# A nanobody against GTP cyclohydrolase 1 feedback regulatory protein

## The starting design

The starting design is a 118-residue nanobody that sits across helices and neighbouring strands of a metazoan GTP cyclohydrolase 1 feedback regulatory protein. All structures and binding outcomes here are a model's predictions, not measurements. Numbering is sequential along each chain, following no antibody scheme.

Target: MPYILISTQIRLETGPTMVGDEYSDPSIMNYLGARKITVLGNNFSEYHVDEPPRLVLDKLDKIGYRVVSMTGVGQTLVWCLHKESSNTL

Starting design: QVQLQESGGGLVQAGGSLRLSCAGSGRLSDFDNVAWFRQAPGKEREFVSSIFSRDGGTVYRDSVKGRFTIARDNAANAVYLQMNSLKPEDTAVYYCAAFDLRGSEDYWGQGTQVTVSS

Predicted starting complex, target first:
């Protein structure tokens, strides 16, 4: 899947930033320094980094992701990023 | 700038073991994590395992859990990947990489070949 969602619910300047879920690419999650955490009371897993979304966005830009949409609901900001397919074999 | 160099690759029969080493010209514990990736011919590079500097936590690709162990030796400034119960599908070039979200660059080694014969 060429899309990534990132979000924050606390402070834009400090994070944490949610960067993935159970289906996220482990290579990208490791690149961002994210580790999986299990949400209490369920088997949902999320990837978080203890850094502001700006650092995450900059790192994703370096590997070809671009922000295509952004939205906010209450205290949650969500960025949708897309990477174009690169089949330069 | 940090330079990474892998070693310990080679040819081994299925069921065998190899230990890969990653040495750095700079202090590896200064990065958020040091990781192993691998790439087989005609396939995309894939994550294998990582070790985090802050708490020593480790992460493994599901297909290698229980067979591979990542470890760090800060005194030797090295990260190791112990690979046991090797299978032909583990055949790949293995890369060491170091990542830091706050840094502007990530660093990769040149790779070491691992070939597992049946």

The binder's framework residues Phe37 and Phe47 rest on the target helix bearing Ser27, while its Asn33 (CDR1) and Ser50 (CDR2) hydrogen-bond to Asn30 of that helix. The binder's Phe52, Asp55 and Val59, also in CDR2, gather around target Arg35 on the adjoining strand. In CDR3, Phe99 meets target Tyr31, Leu101 lies against the helix carrying target Leu55, Val56 and Lys59, and Arg102 forms a salt bridge with target Glu51.

Each step makes one or two swaps in the binder and is judged against the current lead, the best design up to that point.

## Step 1: F52G/D106P

F52G/D106P leaves the nanobody a much weaker predicted binder, with no reliable pose. Glycine removes the ring that covers target Gly33 and Arg35, and proline constrains CDR3 where Asp106 only grazes target Tyr31 and Lys59. Either swap could be responsible.

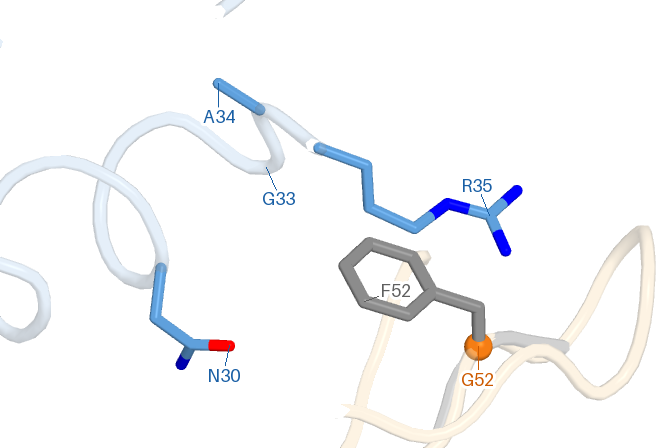
F52G laid onto the earlier pose, with the old side chain gray, the new residue orange and target Asn30, Gly33, Ala34 and Arg35 blue. Each close-up shows one of several predicted models, with close polar atoms joined by dashes; only those that persist from model to model count as bonds in the text.

## Step 2: F52P/S104D

The F52P/S104D variant probably binds far less strongly and cannot be placed with confidence. Proline is a poor substitute for the broad face of Phe52 and may distort CDR2. Ser104 in CDR3 has a backbone hydrogen bond to target Lys62, and the effect of adding a charge there cannot be separated out.

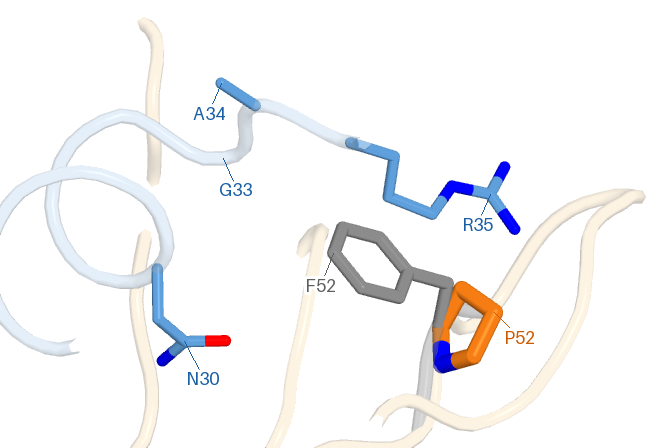
F52P laid onto the earlier pose, with target Gly33, Ala34 and Arg35.

## Step 3: S50G

Of the current lead and the S50G variant, the better predicted binder is the lead. The variant's pose is uncertain, but glycine has no side chain to replace the serine's hydrogen bond to target Asn30, and it may also loosen CDR2.

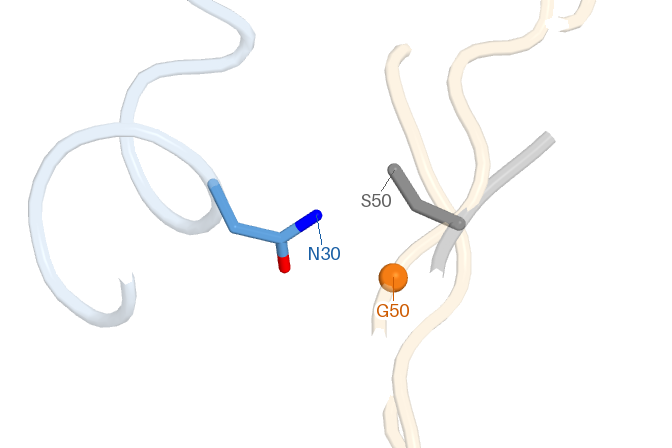
S50G beside target Asn30.

## Step 4: N33G/F52P

Once N33G/F52P is made, the modelled interaction is severely undermined and no dependable pose emerges. The binder gives up both the Asn33 amide, which hydrogen-bonds to target Asn30 and its backbone, and the Phe52 ring. Stripping neighbouring contacts together plausibly leaves too little to hold this side.

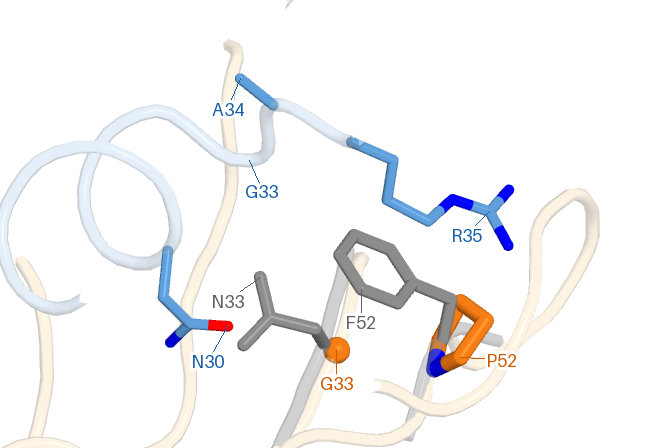
N33G/F52P laid onto the earlier pose, with target Asn30, Gly33 and Arg35.

## Step 5: N33H/F99Y

The predicted affinity of N33H/F99Y comes out behind the current lead's, again without a trustworthy pose. Histidine may not reproduce asparagine's hydrogen bonds to target Asn30, and tyrosine adds a hydroxyl to the ring that meets target Tyr31. Their separate effects are unknown.

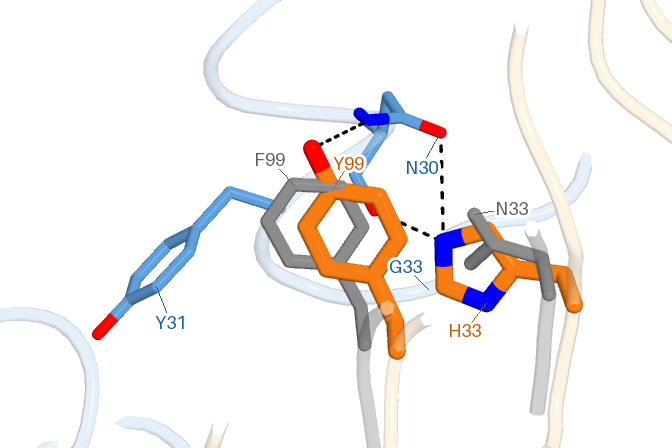
N33H/F99Y with target Asn30, Tyr31 and Gly33.

## Step 6: D100T

D100T leaves the nanobody a stronger predicted binder and is carried forward. This CDR3 position hydrogen-bonds to target Lys59 through the backbone both before and after, so its contacts do not explain the gain. A neutral, β-branched threonine may steady the loop. In the new lead, the binder's Asp106 also forms a salt bridge with target Lys59, and its Leu101 reaches target Leu32.

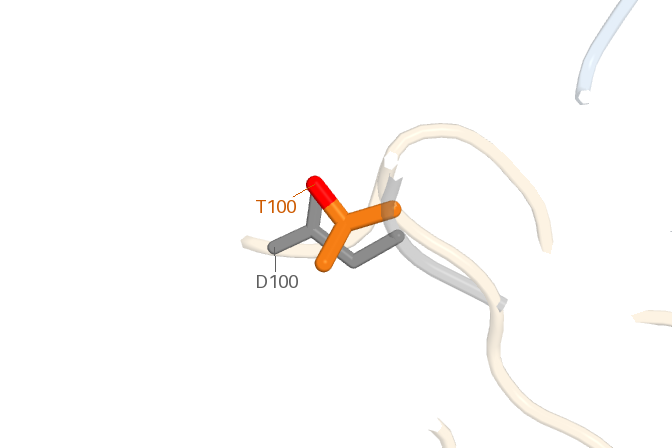
D100T, with no target residue near enough to be drawn.

## Step 7: F52L

The F52L variant probably binds much less strongly, and its placement is unresolved. Leucine keeps the position hydrophobic, so this lone swap suggests that hydrophobicity is not enough. A flat aromatic face seems better suited to target Gly33 and the long side chain of target Arg35.

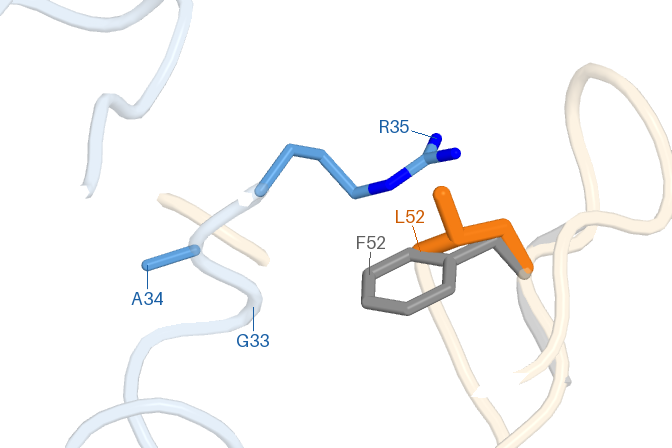
F52L laid onto the earlier pose, with target Gly33, Ala34 and Arg35.

## Step 8: S50G

Between the current lead, now carrying Thr100, and its S50G variant, the prediction favors the lead by a wide margin. Glycine scarcely reaches target Asn30, and the binder's Phe37 packing and Phe47 backbone hydrogen bond at target Ser27 disappear. New contacts, from binder Asn33 to target Asn30 and binder Asp106 to target Tyr31, apparently do not compensate.

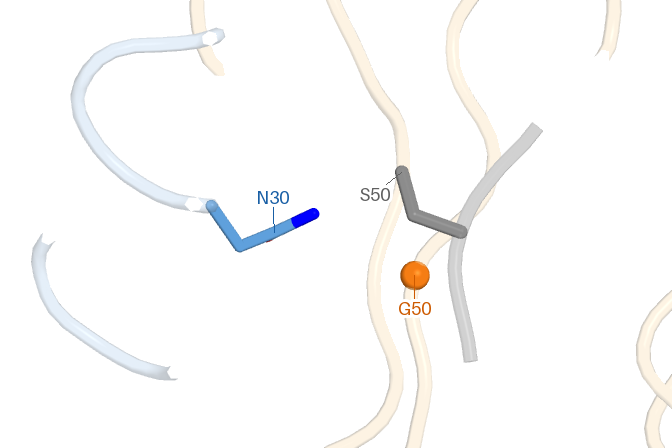
S50G next to target Asn30.

## Step 9: N33S/F52L

With N33S/F52L made, the computed interaction is weakened. The shorter serine keeps only the hydrogen bond to the backbone of target Asn30. Leucine lies against target Asn30 and Gly33 but leaves Arg35, which now has the binder's like-charged Arg54 against it. The framework also loses contacts with target Pro26 and Ser27. The setback is smaller than with F52L alone, for no evident reason.

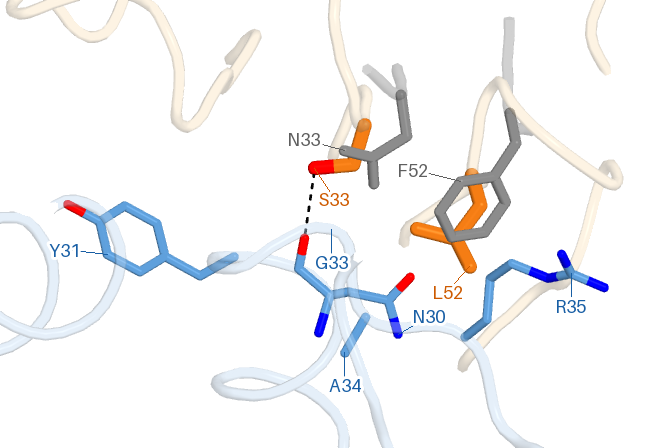
N33S/F52L with target Asn30, Gly33 and Arg35.

## Step 10: S50G/D55G

The expected affinity of S50G/D55G falls far behind the current lead's, and no convincing pose is found. The swaps remove the hydrogen bond to target Asn30 and the salt bridge to target Arg35. Since S50G alone is already very costly, this says little about the binder's Asp55.

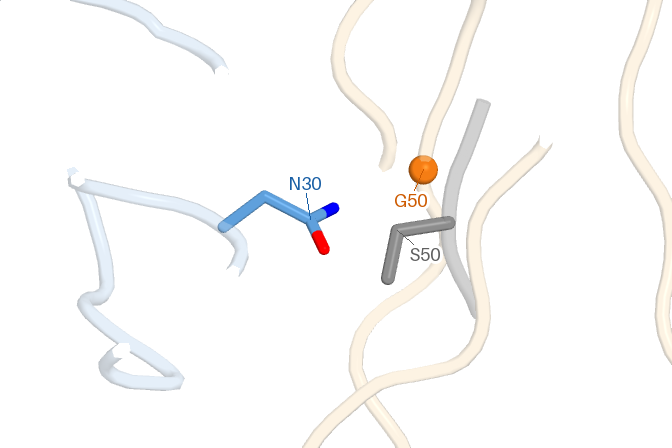
The S50G swap with target Asn30.

## Step 11: D55E/T100E

D55E/T100E yields a far weaker predicted binder whose pose is unsettled. At binder position 55, glutamate keeps the charge but may overshoot target Arg35. At position 100, it restores the negative charge that D100T removed. Either could contribute.

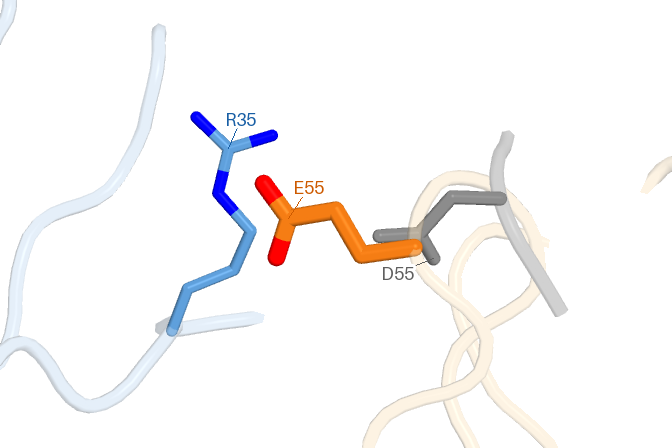
The D55E swap with target Arg35.

## Step 12: D55E/L101M

The D55E/L101M variant probably binds far less strongly. The binder's Glu55 touches target Arg35 without forming a salt bridge, while Met101 keeps most of leucine's contacts but loses target Val49. Backbone hydrogen bonds to target Ser27 and Lys62 also vanish. Both swaps preserve chemical character, which suggests that length or shape matters at one site or both.

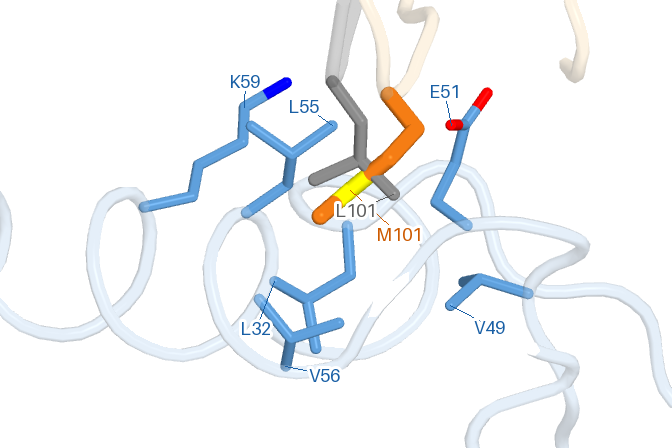
The L101M swap among target Leu32, Val49, Leu55, Val56 and Lys59.

## Step 13: F99M

Of the current lead and the F99M variant, the lead is predicted to bind far better. Methionine abandons target Tyr31 for Lys62 and the pose shifts. The binder's Asn33 loses its hydrogen bond to the backbone of target Asn30, and its Leu101 parts from target Leu32. Ring-to-ring packing on Tyr31 seems to hold the nanobody in register.

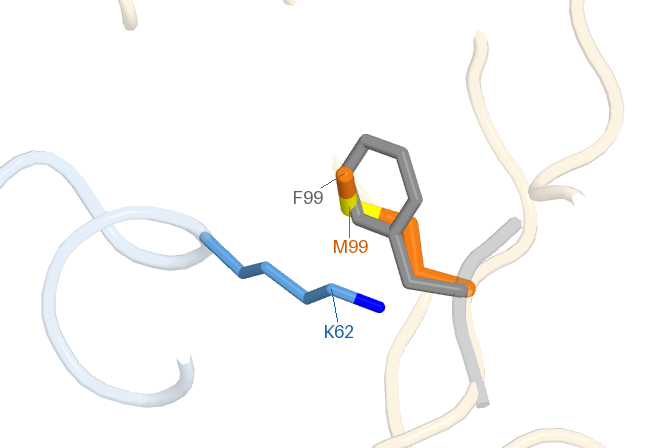
F99M with target Lys62, the old binder laid onto the new pose.

## Step 14: F52Y/L101M

Once F52Y/L101M is made, the predicted interaction is greatly undermined. Tyrosine stays on target Arg35 while trading Gly33 for Ala34, methionine touches the same residues as leucine, and the binder's Phe47 loses its backbone hydrogen bond to target Ser27. These modest changes hardly explain so large a drop. L101M features in step 12 too, making it suspect, though not proven at fault.

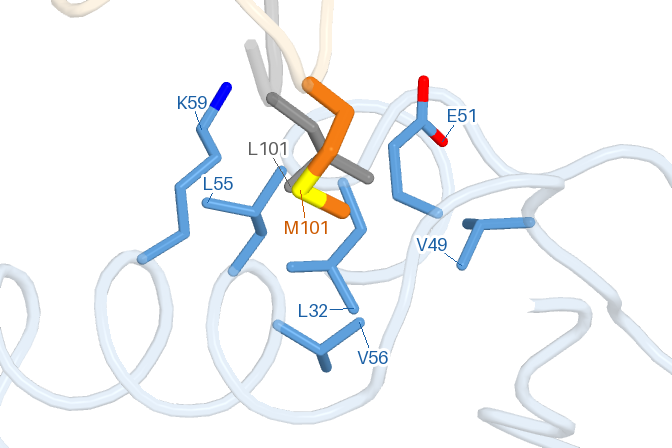
The L101M swap with target Leu32, Val49, Glu51, Leu55, Val56 and Lys59.

## Step 15: D106N

The computed affinity of D106N comes out far behind the current lead's, with no secure pose. Asparagine has nearly the shape of aspartate but no charge, which points to the salt bridge with target Lys59 as what the lead depends on here.

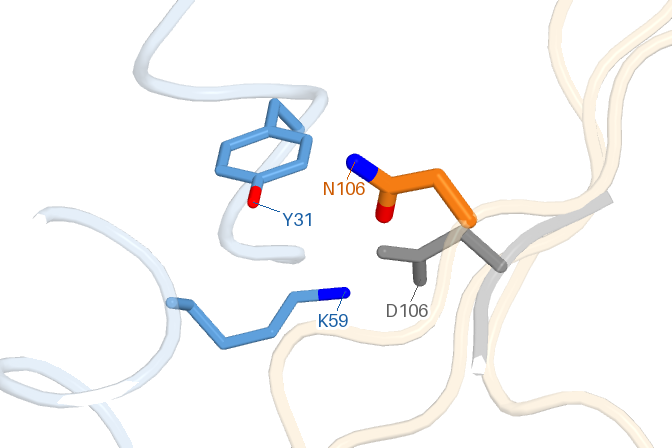
D106N laid onto the earlier pose, with target Tyr31 and Lys59.

## Step 16: S50Y/F52Y

S50Y/F52Y makes the nanobody a stronger predicted binder and becomes the current lead. The binder's Tyr50 exchanges serine's hydrogen bond for packing on target Asn30 and a hydrogen bond to the backbone of target Ala34. Its Tyr52 covers target Ala34 and Arg35. CDR1 now rests on target Gly33 and binder Val59 on target Lys36, while some framework contacts with target Ser27 and Asn30 lapse. The paired rings appear to fit the target's loop and strand well, although neither swap can be credited alone.

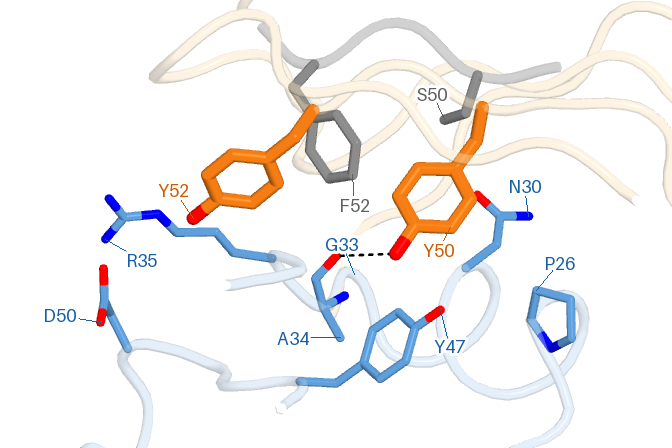
S50Y/F52Y with target Asn30, Gly33, Ala34 and Arg35.

## Step 17: V59Y

The V59Y variant probably binds much less strongly. Like valine, the tyrosine lies against target Lys36, and it adds a hydrogen bond to that residue's backbone and packing on target Tyr47. The binder's Leu101 also regains target Leu32. The richer contacts leave the loss unexplained, though another large ring may crowd CDR2.

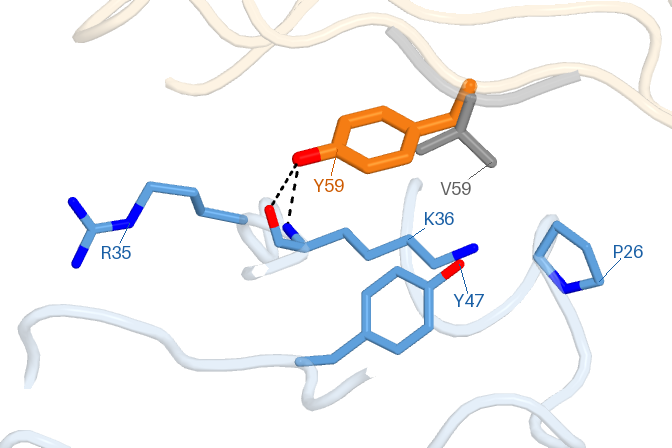
V59Y with target Pro26, Arg35, Lys36 and Tyr47.

## The final design

The best design is that of step 16, which carries S50Y/F52Y/D100T. It is predicted to bind far better than the start, with a moderately confident interface.

Final design: QVQLQESGGGLVQAGGSLRLSCAGSGRLSDFDNVAWFRQAPGKEREFVSYIYSRDGGTVYRDSVKGRFTIARDNAANAVYLQMNSLKPEDTAVYYCAAFTLRGSEDYWGQGTQVTVSS

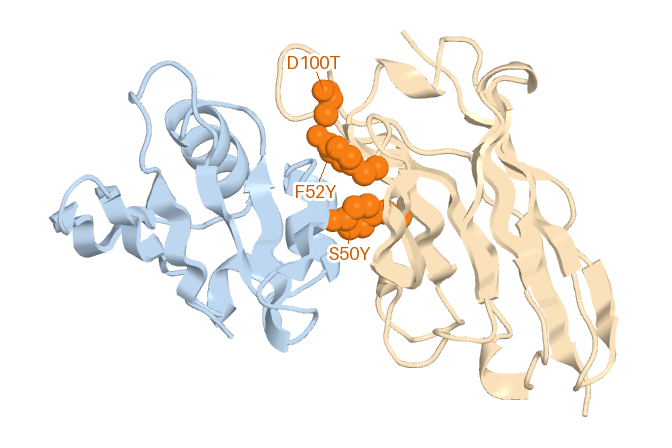
The final complex, with the target pale blue, the binder pale orange and the side chains changed from the start as orange spheres.

## What the target wants from a binder

Along target Asn30 to Arg35, the predictions favor aromatic side chains, best supplied by tyrosines at binder positions 50 and 52 together. Asparagine at binder position 33 bonds to the target backbone, and phenylalanine at 99 covers target Tyr31. At the helix bearing target Lys59, they favor neutral threonine at binder position 100, leucine at 101 against the hydrophobic patch, and a negative charge at 106. The binder's Phe47 on target Pro26 and Ser27, and the salt bridges from its Arg54 to target Asp50 and its Arg102 to target Glu51, complete the modelled interface but are never varied.

The predictions disfavor glycine at binder position 50, non-aromatic residues at 52, methionine at 99, a neutral amide at 106 and tyrosine in place of the compact Val59. Glutamate at 55 and methionine at 101 also fare badly, though they are tried only alongside another swap. Fit appears to count for more than added contacts or chemical similarity.